The target is a gamma-glutamylcyclotransferase family protein from Flavobacterium, and the binder is a nanobody.

Target: MEKLFAYASLKNEDHQKDLFGRILEGTPETLVGYILKEIQIEEEFGLVHYPIINETNKTEDTISGMLYEVTKQELNQVDRYEGLHYRRVEVHLQSNQKAWAYSAAI

Starting binder, the first reference: QVQLQESGGGLVQPGGSLRLSCAASGSPVSSLDHGWYRQPPGKQREWVATIITTGDTIYADSVKGRFAISRDNAKNTVYLQMNDLKPEDTAVYYCNALKGRRASWGQGTQVTVSS

Structure prediction before any mutation:
């Protein structure tokens, strides 16, 4: 089982059903050293702005979210879903747990 | 399926204020990321503001400090409070809801800032 920190729409249960075929069990968590930003993606009906996180390494910068346990196959599905616009990175949560998160690509 | 309807647009003088509403149905507003966009006359639609499921907000530089996005979960509605309005804020304003990479859009509400 892999640990995934989700901060935006991946927390939505209908989206989880669409992506994984199940609803995930999660716990509240906080990521330190990141800020919330947006990324612009060209979609079929024009440009859409999506939330994304950027590393700052500042202890005052925090992101609230949920920690989920996912299979490696499910994590690979998220990789394909996020595509070229997001990068999967390993992060340390405020609880000292390690998890995967999706952050800005370079 | 999420359905969205904007309201609250109108004619306002420069320096004035308006509050736009985006009434949602089909999903709680707290469960999705929501945004406001605008399309000025003869220009492409541009992003204005986002509120994510946690309640955190992000703004375009052009509106930062003047506009505020918020939501009321009991009314299942997202708002855009627009203060210190300028002629360049004239546009059709749209709200959206994001379920992953799938966006649902409202029909738009016209805001005109003119003396």
């Amino acid at each position: 089982m892999e640990k995934l920190f989700a901060y935006a729409s991946l927390k939505n249960e209908d989206h989880q059903k669409d992506l994984f075929g199940r609803i995930l069990e999660g716990t509240p968590e906080t990521l330190v050293g990141y800020i919330l930003k947006e990324i612009q993606i060209e979609e079929e009906f024009g440009l859409v702005h999506y939330p994304i996180i950027n590393e700052t390494n500042k202890t005052e910068d925090t992101i609230s979210g949920m920690l989920y346990e996912v299979t490696k196959q499910e994590l690979n599905q998220v990789d394909r879903y996020e595509g070229l616009h997001y990068r999967r990175v390993e992060v340390h949560l405020q609880s000292n747990q390690k998890a995967w998160a999706y952050s800005a690509a370079i | 399926q999420v359905q969205l309807q904007e309201s609250g647009g109108g004619l306002v003088q420069p320096g004035g204020s308006l509050r736009l509403s985006c009434a949602a149905s089909g999903s709680p507003v707290s469960s999705l990321d929501h945004g406001w966009y605008r399309q000025p006359p003869g220009k492409q639609r541009e992003w204005v503001a986002t509120i994510i499921t946690t309640g955190d907000t992000i703004y375009a530089d052009s509106v930062k400090g003047r506009f505020a996005i918020s939501r009321d979960n009991a009314k299942n509605t997202v708002y855009l409070q627009m203060n210190d309005l300028k002629p360049e804020d004239t546009a059709v304003y749209y709200c959206n809801a994001l379920k992953g990479r799938r966006a649902s859009w409202g029909q738009g509400t016209q805001v005109t800032v003119s003396s």

Both chains are numbered sequentially as shown, not by an antibody scheme. Every structure here is a model, and every binding outcome is a prediction drawn from how the modelled interface scores; nothing is measured.

There is reason to expect that Asp56Tyr makes binding to the target weaker. Residue 56 is in the binder's CDR2, at the edge of the interface, where Asp56 only grazes target Leu36. The model finds no settled position for Tyr56, so even that light touch has no clear replacement. A likely reason is size: a large aromatic ring takes the place of a small acidic side chain. The reference stays as it is.

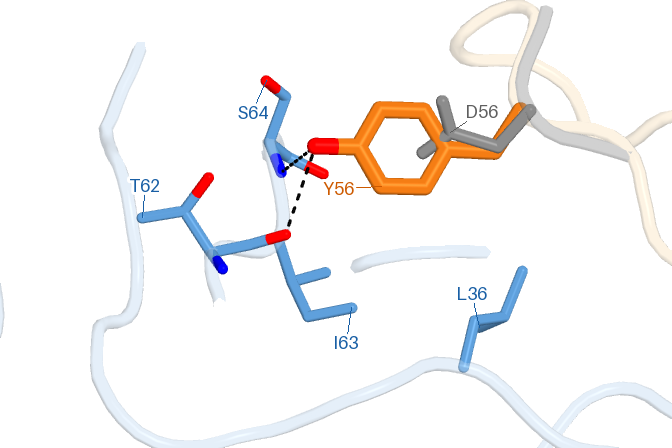
Close-up of Asp56Tyr, with the old side chain in gray, the new one in orange and target residues Leu36, Thr62, Ile63 and Ser64 in blue. Throughout, dashed lines are the polar contacts of just the one model drawn; some don't hold up in repeat predictions, and the text doesn't count them.

In short, the Ile58Leu variant is predicted to bind the target about the same. Ile58, also in CDR2, packs against Leu36, Lys37 and Glu38 on a target strand, and Leu58 packs against the same three. The two side chains are equally large and equally greasy, which probably explains the tie. The substitution is not carried forward, and Ile58 remains.

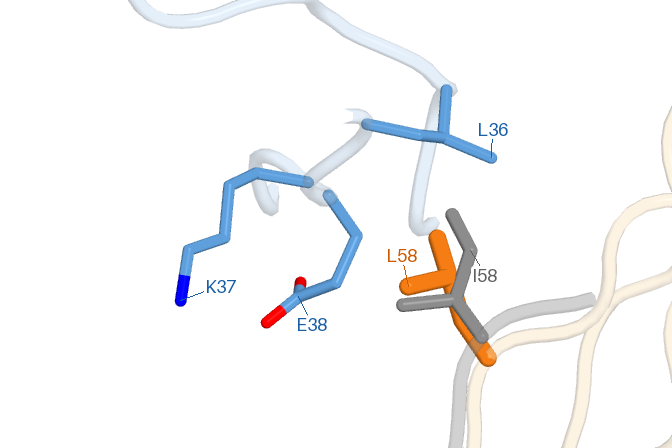
Close-up of Ile58Leu beside target residues Leu36, Lys37 and Glu38.

With Ile58Tyr introduced, the predicted affinity of the binder for the target falls sharply. The starting point is the same: Ile58 lies against target Leu36, Lys37 and Glu38. Tyr58 has no reliable placement in the model, so none of that packing can be counted on. The inference is that this spot takes a compact aliphatic side chain but not a larger aromatic one carrying a hydroxyl. The reference is unchanged.

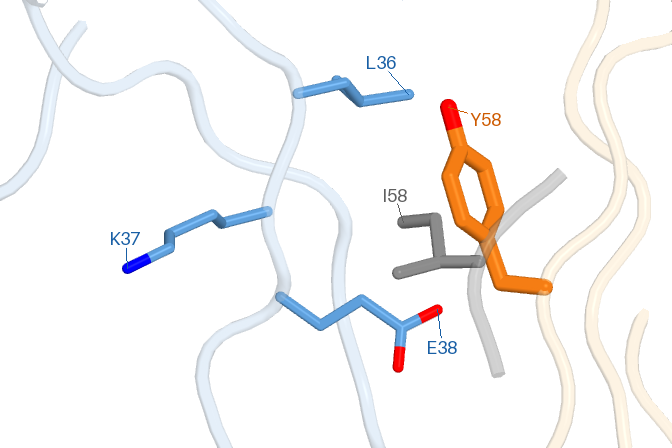
Close-up of Ile58Tyr beside target residues Leu36, Lys37 and Glu38.

There is reason to expect that Leu98Gly makes binding to the target weaker. Leu98 is in CDR3 and packs on Val48 and Tyr50 of a target strand. Gly98 makes only marginal contact with His15 and Tyr50. Nearby, Lys99 gains packing on Tyr50 and Tyr81 and Thr53 gains packing on Lys11, but Gly100 loses its backbone hydrogen bond to Ser9, and Arg101 loses both its packing on Ile41 and its salt bridge with Glu43. Glycine has no side chain to cover the hydrophobic surface, which plausibly accounts for part of the loss. Leu98 stays.

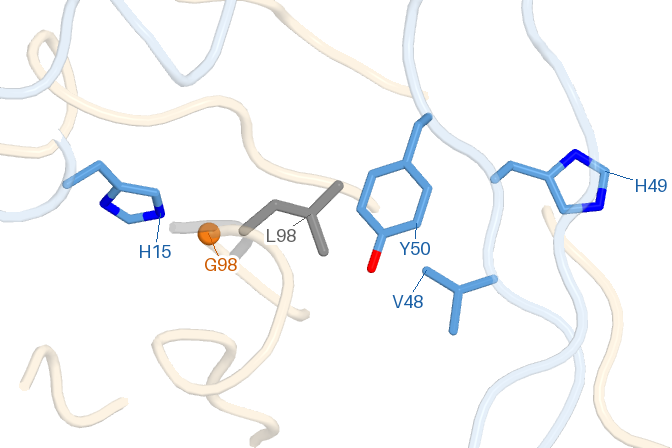
Close-up of Leu98Gly beside target residues His15, Val48, His49 and Tyr50.

The Thr54Asn variant comes out like this: it is predicted to bind the target better. Thr54, in CDR2, packs on target Ser64. Asn54 keeps that packing and adds a hydrogen bond from its side chain to the Ser64 backbone. Elsewhere, Asp33 gains packing on Ser9, and the side chain of Thr53 gains a hydrogen bond to the Ala8 backbone. The amide of asparagine probably helps by offering polar groups that threonine lacks. Thr54Asn is carried forward, and the reference now has Asn54.

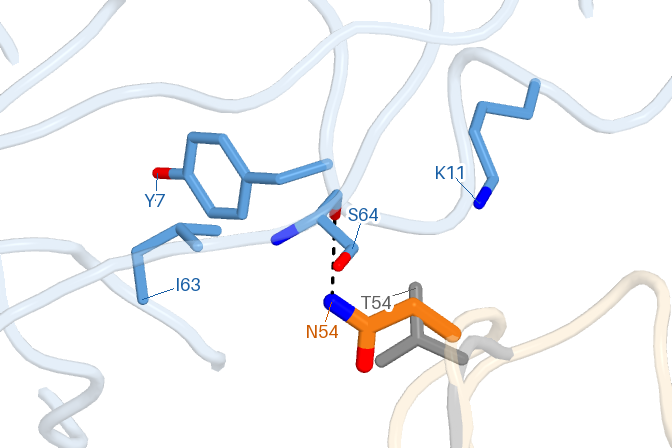
Close-up of Thr54Asn beside target residues Tyr7, Lys11, Ile63 and Ser64.

With Asp33Tyr + Arg101Trp introduced, the predicted affinity for the target drops by a large margin. In the reference, Asp33 of CDR1 packs on Ala8 and Ser9 and its side chain hydrogen-bonds to the Ser9 backbone. Arg101 of CDR3 packs on Ile41 and Tyr50, forms a salt bridge with Glu43, and makes backbone hydrogen bonds to Tyr50 and Tyr81. Neither new aromatic residue has a dependable position in the model. Both substitutions remove a charge, and tryptophan cannot pair with Glu43 as arginine does, but the two changes come together and their shares cannot be separated. Neither is kept.

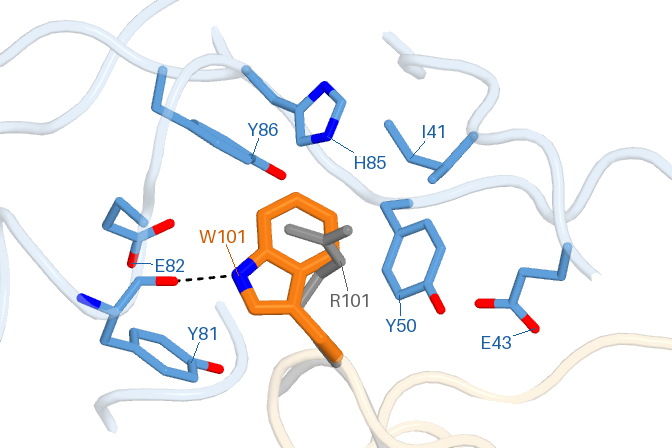
Close-up of Arg101Trp beside target residues Ile41, Glu43, Tyr50, Tyr81, Glu82, His85 and Tyr86.

There is reason to expect that Asn54Gln makes binding to the target weaker. Asn54 packs on Ser64 and hydrogen-bonds to its backbone. Gln54 still packs on Ser64, reaches Gly65 as well, and hydrogen-bonds to Lys11, but the bond to the Ser64 backbone is gone. Glutamine has the same amide on a longer side chain, and that extra length may be what costs the bond. Asn54 stays in the reference.

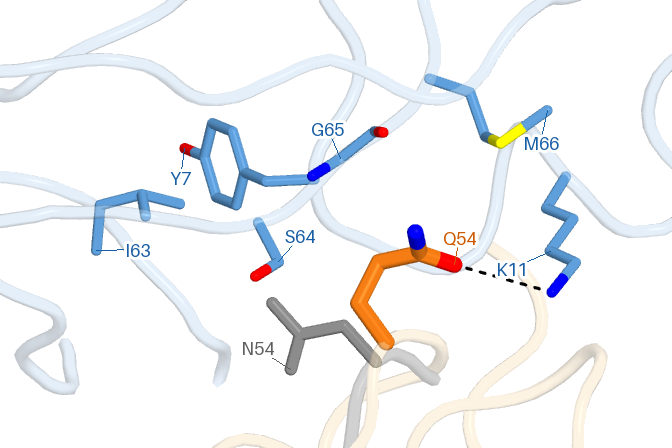
Close-up of Asn54Gln beside target residues Tyr7, Lys11, Ile63, Ser64, Gly65 and Met66.

As for the Asp56Trp variant, it is predicted to bind the target far worse. Asp56 makes only slight contact with Leu36 and Ile63, whereas Trp56 packs on Leu36, Thr62 and Ile63. Other contacts appear too: Arg45 hydrogen-bonds to the Phe45 backbone, Lys99 packs on Asp14, and Arg101 forms a salt bridge with Glu82. The only listed loss is the packing of Ile58 on Lys37. These contacts do not explain so large a drop. As with Tyr56, a bulky aromatic may simply suit this position poorly. Asp56 remains.

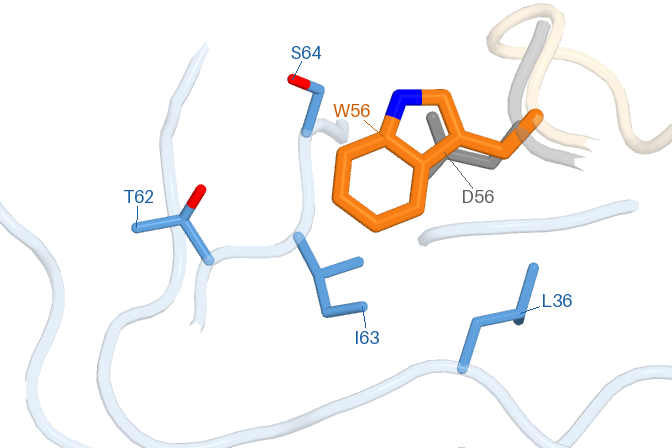
Close-up of Asp56Trp beside target residues Leu36, Thr62, Ile63 and Ser64.

With Leu32Thr + Leu98Arg introduced, the predicted affinity for the target falls heavily. Leu32, in CDR1, packs on target Asn12, and Leu98, in CDR3, packs on Tyr50. The model places neither Thr32 nor Arg98 with any assurance. The pair swaps two hydrophobic side chains for a polar one and a charged one, a plausible source of the loss, though the variant cannot say which matters more. Both leucines stay.

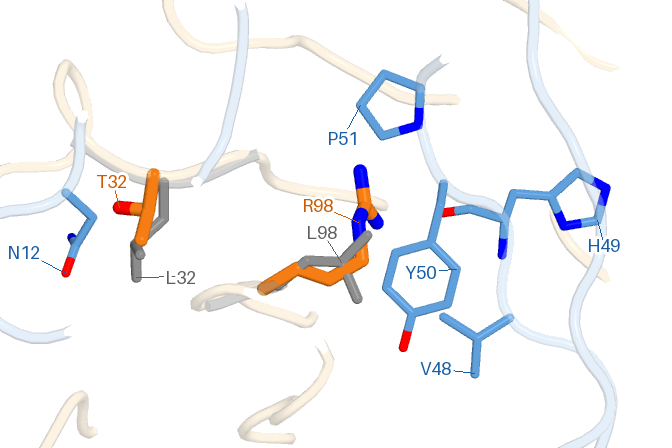
Close-up of Leu98Arg and Leu32Thr beside target residues Asn12, Val48, His49, Tyr50 and Pro51.

There is reason to expect that Ile58Leu, tried now alongside Asn54, makes binding to the target stronger. Leu58 packs on Leu36, Lys37 and Glu38, exactly as Ile58 does, and no other contact changes. The same substitution makes no predicted difference when residue 54 is threonine, so the benefit may depend on the background, but the contacts do not show how. Ile58Leu is carried forward, and the reference now has Asn54 and Leu58.

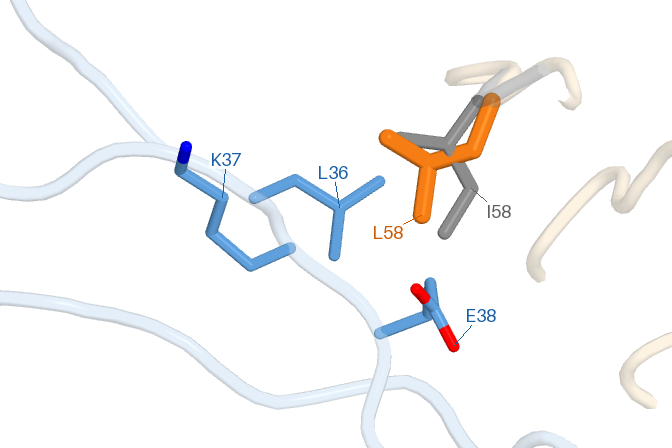
Close-up of Ile58Leu beside target residues Leu36, Lys37 and Glu38.

The result for the Asp33Ser variant is that it is predicted to bind the target far worse. In the current reference, Asp33 packs on Ala8 and Pro51; Ser33 only brushes them. Three contacts also vanish elsewhere: the hydrogen bond from the Thr53 side chain to the Ala8 backbone, the Lys99 backbone hydrogen bond to Tyr81, and the salt bridge between Arg101 and Glu43. Serine is smaller than aspartate and uncharged, so it probably fills this spot less well. Asp33 stays.

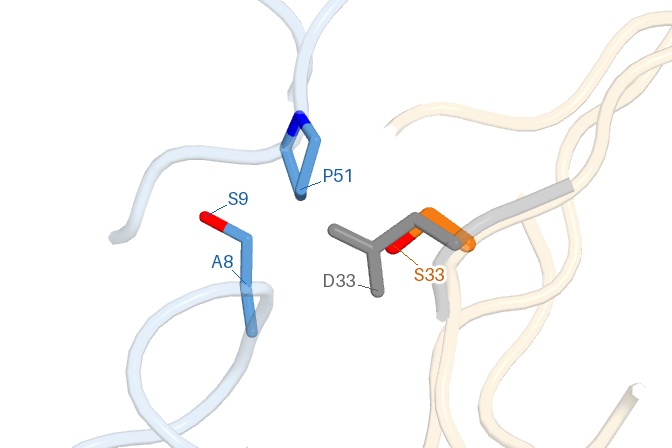
Close-up of Asp33Ser beside target residues Ala8, Ser9 and Pro51.

With Ser31Asn introduced, the predicted affinity of the binder for the target falls. Ser31, in CDR1, packs on target Asn12 and hydrogen-bonds to it. Asn31 keeps only a hydrogen bond made by its own backbone. Leu98 gains packing on Val48, but Ser27 loses its hydrogen bond to Asn12, and Thr53 loses its packing on Ala8 and its side-chain bond to the Tyr7 backbone. Asparagine is bulkier than serine, which may upset a close fit. The reference keeps Ser31.

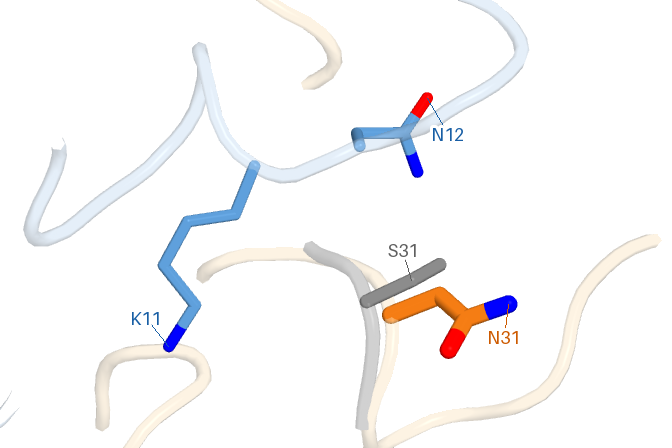
Close-up of Ser31Asn beside target residues Lys11 and Asn12.

There is reason to expect that Ser31Gly + Arg102Lys makes binding to the target weaker. Gly31 has no side chain and holds Asn12 only through a backbone hydrogen bond. In CDR3, Arg102 forms a salt bridge with target Asp18, while Lys102 merely skims Tyr81. Lys99 gains packing on Asp14, but Ser27 loses its bond to Asn12, and Thr53 loses its packing on Ala8 and Lys11. Lysine keeps the positive charge, yet the salt bridge is not kept, so charge alone appears not to be enough. The two effects cannot be told apart, and neither substitution is adopted.

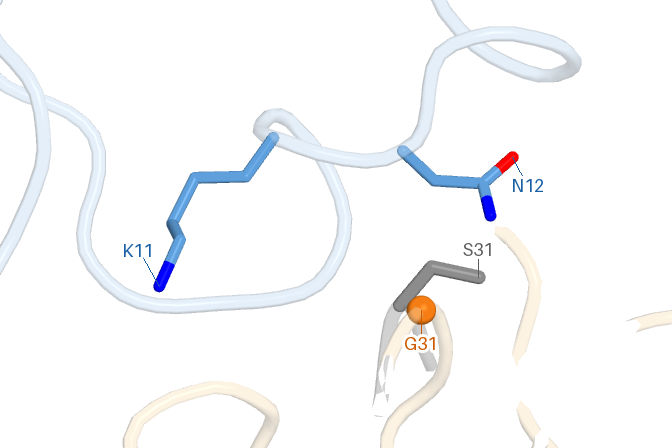
Close-up of Ser31Gly beside target residues Lys11 and Asn12.

The Asn54Gln variant, repeated now that Leu58 is in place, is again predicted to bind the target worse. Gln54 packs on Ser64 and Gly65 but once more lacks the hydrogen bond to the Ser64 backbone, and this time it has no bond to Lys11 either. Thr53 also loses its bond to the Tyr7 backbone and its packing on Lys11. The longer side chain again looks like the likely problem. Asn54 stays.

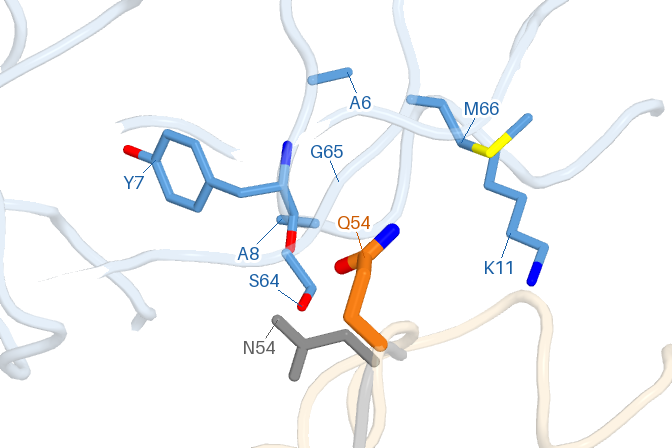
Close-up of Asn54Gln beside target residues Ala6, Tyr7, Ala8, Lys11, Ser64, Gly65 and Met66.

With Leu98Val introduced, the predicted affinity for the target falls a long way. Val98 still packs on Tyr50, as Leu98 does. Ser31 gains a backbone hydrogen bond to Asn12 and Lys99 gains packing on it, while the backbone hydrogen bonds from Lys99 to Tyr81 and from Arg101 to Tyr50 disappear. Valine is shorter than leucine and may fill the space less completely, but the contacts do not fully account for the size of the drop. Leu98 remains.

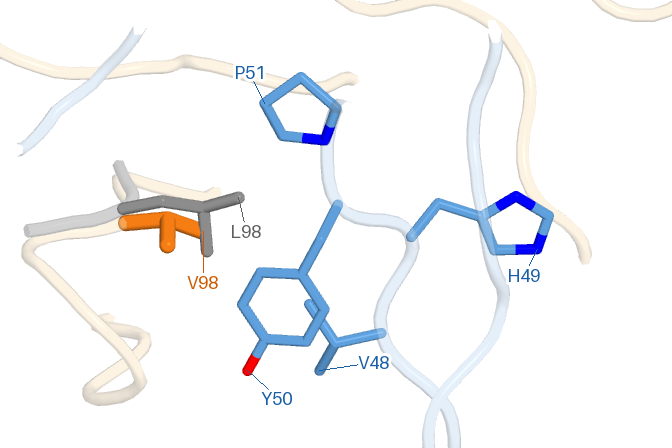
Close-up of Leu98Val beside target residues Val48, His49, Tyr50 and Pro51.

There is reason to expect that Arg101Asn makes binding to the target weaker. Arg101 packs on Ile41, Tyr50 and Tyr81, pairs with Glu43, and makes backbone hydrogen bonds to Tyr50 and Tyr81. Asn101 keeps the packing on Tyr81 and the backbone bond to Tyr50, and its side chain bonds to the Tyr81 backbone. The salt bridge and the packing on Ile41 and Tyr50 are lost. Arg102 gains a backbone bond to Tyr50, while Lys99 loses its own to Tyr81. Asparagine is short and neutral, so it cannot replace arginine's charge pairing with Glu43. Arg101 stays.

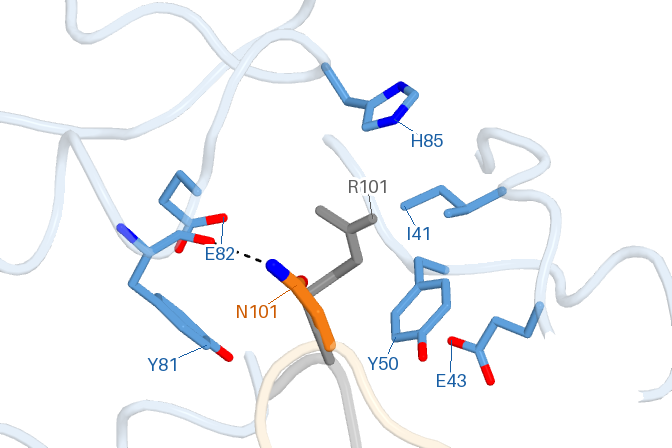
Close-up of Arg101Asn beside target residues Ile41, Glu43, Tyr50, Tyr81, Glu82 and His85.

The upshot for the Ile52Tyr variant is that it is predicted to bind the target worse. In CDR2, Ile52 packs on Leu36 and Pro51, and Tyr52 does the same. Arg45 gains packing on Phe45, Lys99 a salt bridge with Asp18, and Arg101 packing on Tyr86. Against that, Asp33 and Thr53 both lose their packing on Ala8, and Thr53 loses its bond to the Ala8 backbone. The larger ring may disturb these neighbors. Ile52 is retained.

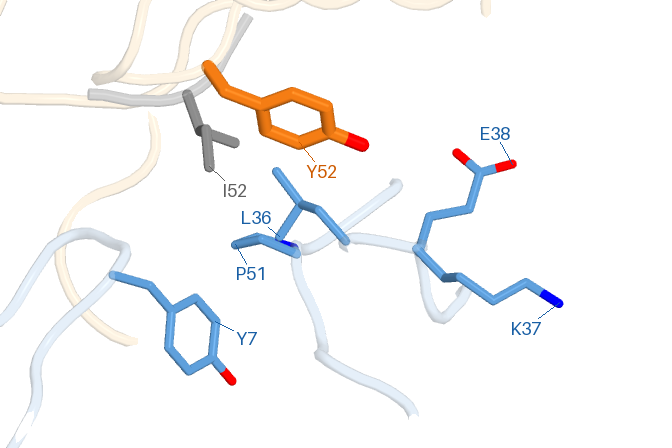
Close-up of Ile52Tyr beside target residues Tyr7, Leu36, Lys37, Glu38 and Pro51.

With Thr53Ser + Ala103Val introduced, the predicted affinity of the binder for the target rises. Ser53 keeps its side-chain hydrogen bonds to the Tyr7 and Ala8 backbones and its packing on Ala8, giving up only the packing on Lys11. In CDR3, Ala103 has no steady target contact, whereas Val103 packs on Val48, a hydrophobic match that may help. Lys99 gains packing on Asn12. The backbone bonds from Lys99 to Tyr81 and from Arg101 to Tyr50 are lost, just as in Leu98Val, so their loss alone does not decide an outcome. The credit cannot be divided between the two substitutions. Both are carried forward.

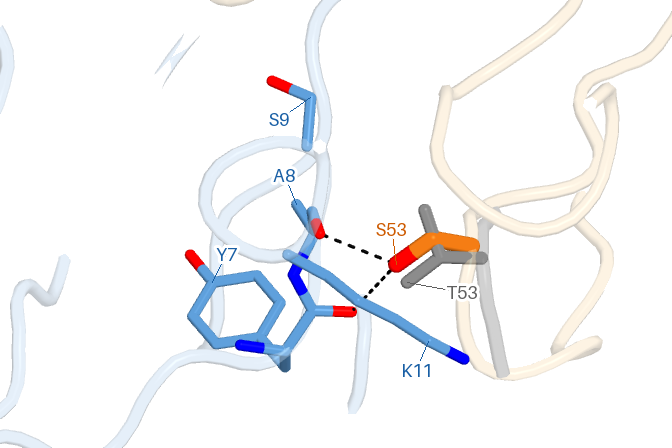
Close-up of Thr53Ser beside target residues Tyr7, Ala8, Ser9 and Lys11.

This last reference is the best design overall, and it is predicted to bind far better than the starting binder. It carries Thr53Ser, Thr54Asn, Ile58Leu and Ala103Val.

Best binder: QVQLQESGGGLVQPGGSLRLSCAASGSPVSSLDHGWYRQPPGKQREWVATIISNGDTLYADSVKGRFAISRDNAKNTVYLQMNDLKPEDTAVYYCNALKGRRVSWGQGTQVTVSS

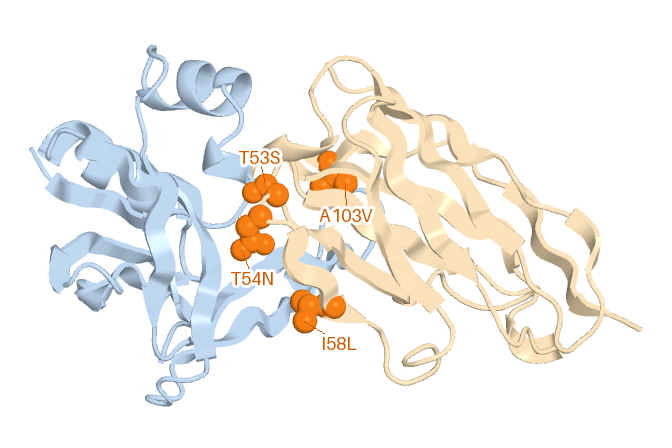
The whole final complex, with the target in pale blue, the binder in pale orange and the side chains that differ from the start shown as orange spheres.

Taken together, the predictions favor a binder that matches each part of this target with a different kind of side chain. In CDR2, position 54 wants a short amide: asparagine reaches the Ser64 backbone, and glutamine falls short in both backgrounds. Position 58 wants an aliphatic side chain against Leu36, Lys37 and Glu38, with leucine at least as good as isoleucine and tyrosine strongly disfavored. Isoleucine is favored over tyrosine at position 52, and large aromatics are best avoided at position 56. Serine at position 53 is compatible with the best design, but its own effect is untested.

In CDR1, position 33 favors aspartate over serine; tyrosine also fails there, though only alongside another change. Serine at position 31 suits Asn12 better than asparagine does, and glycine is doubtful for the same reason of pairing. Leu32 was changed only together with Leu98, so its importance is likely but unproven.

In CDR3, position 98 wants leucine: glycine and valine each weaken predicted binding, and arginine does so in company. Position 101 wants arginine, whose charge meets Glu43 and whose length allows packing on Ile41 and Tyr50. Arginine at position 102 pairs with Asp18, and lysine looks like a poor substitute, though it was never tested alone. Valine at position 103 adds packing on Val48 and is promising on the same terms. More contact is not a goal in itself: Trp56 touches more of the target than Asp56 and is still predicted to bind far worse.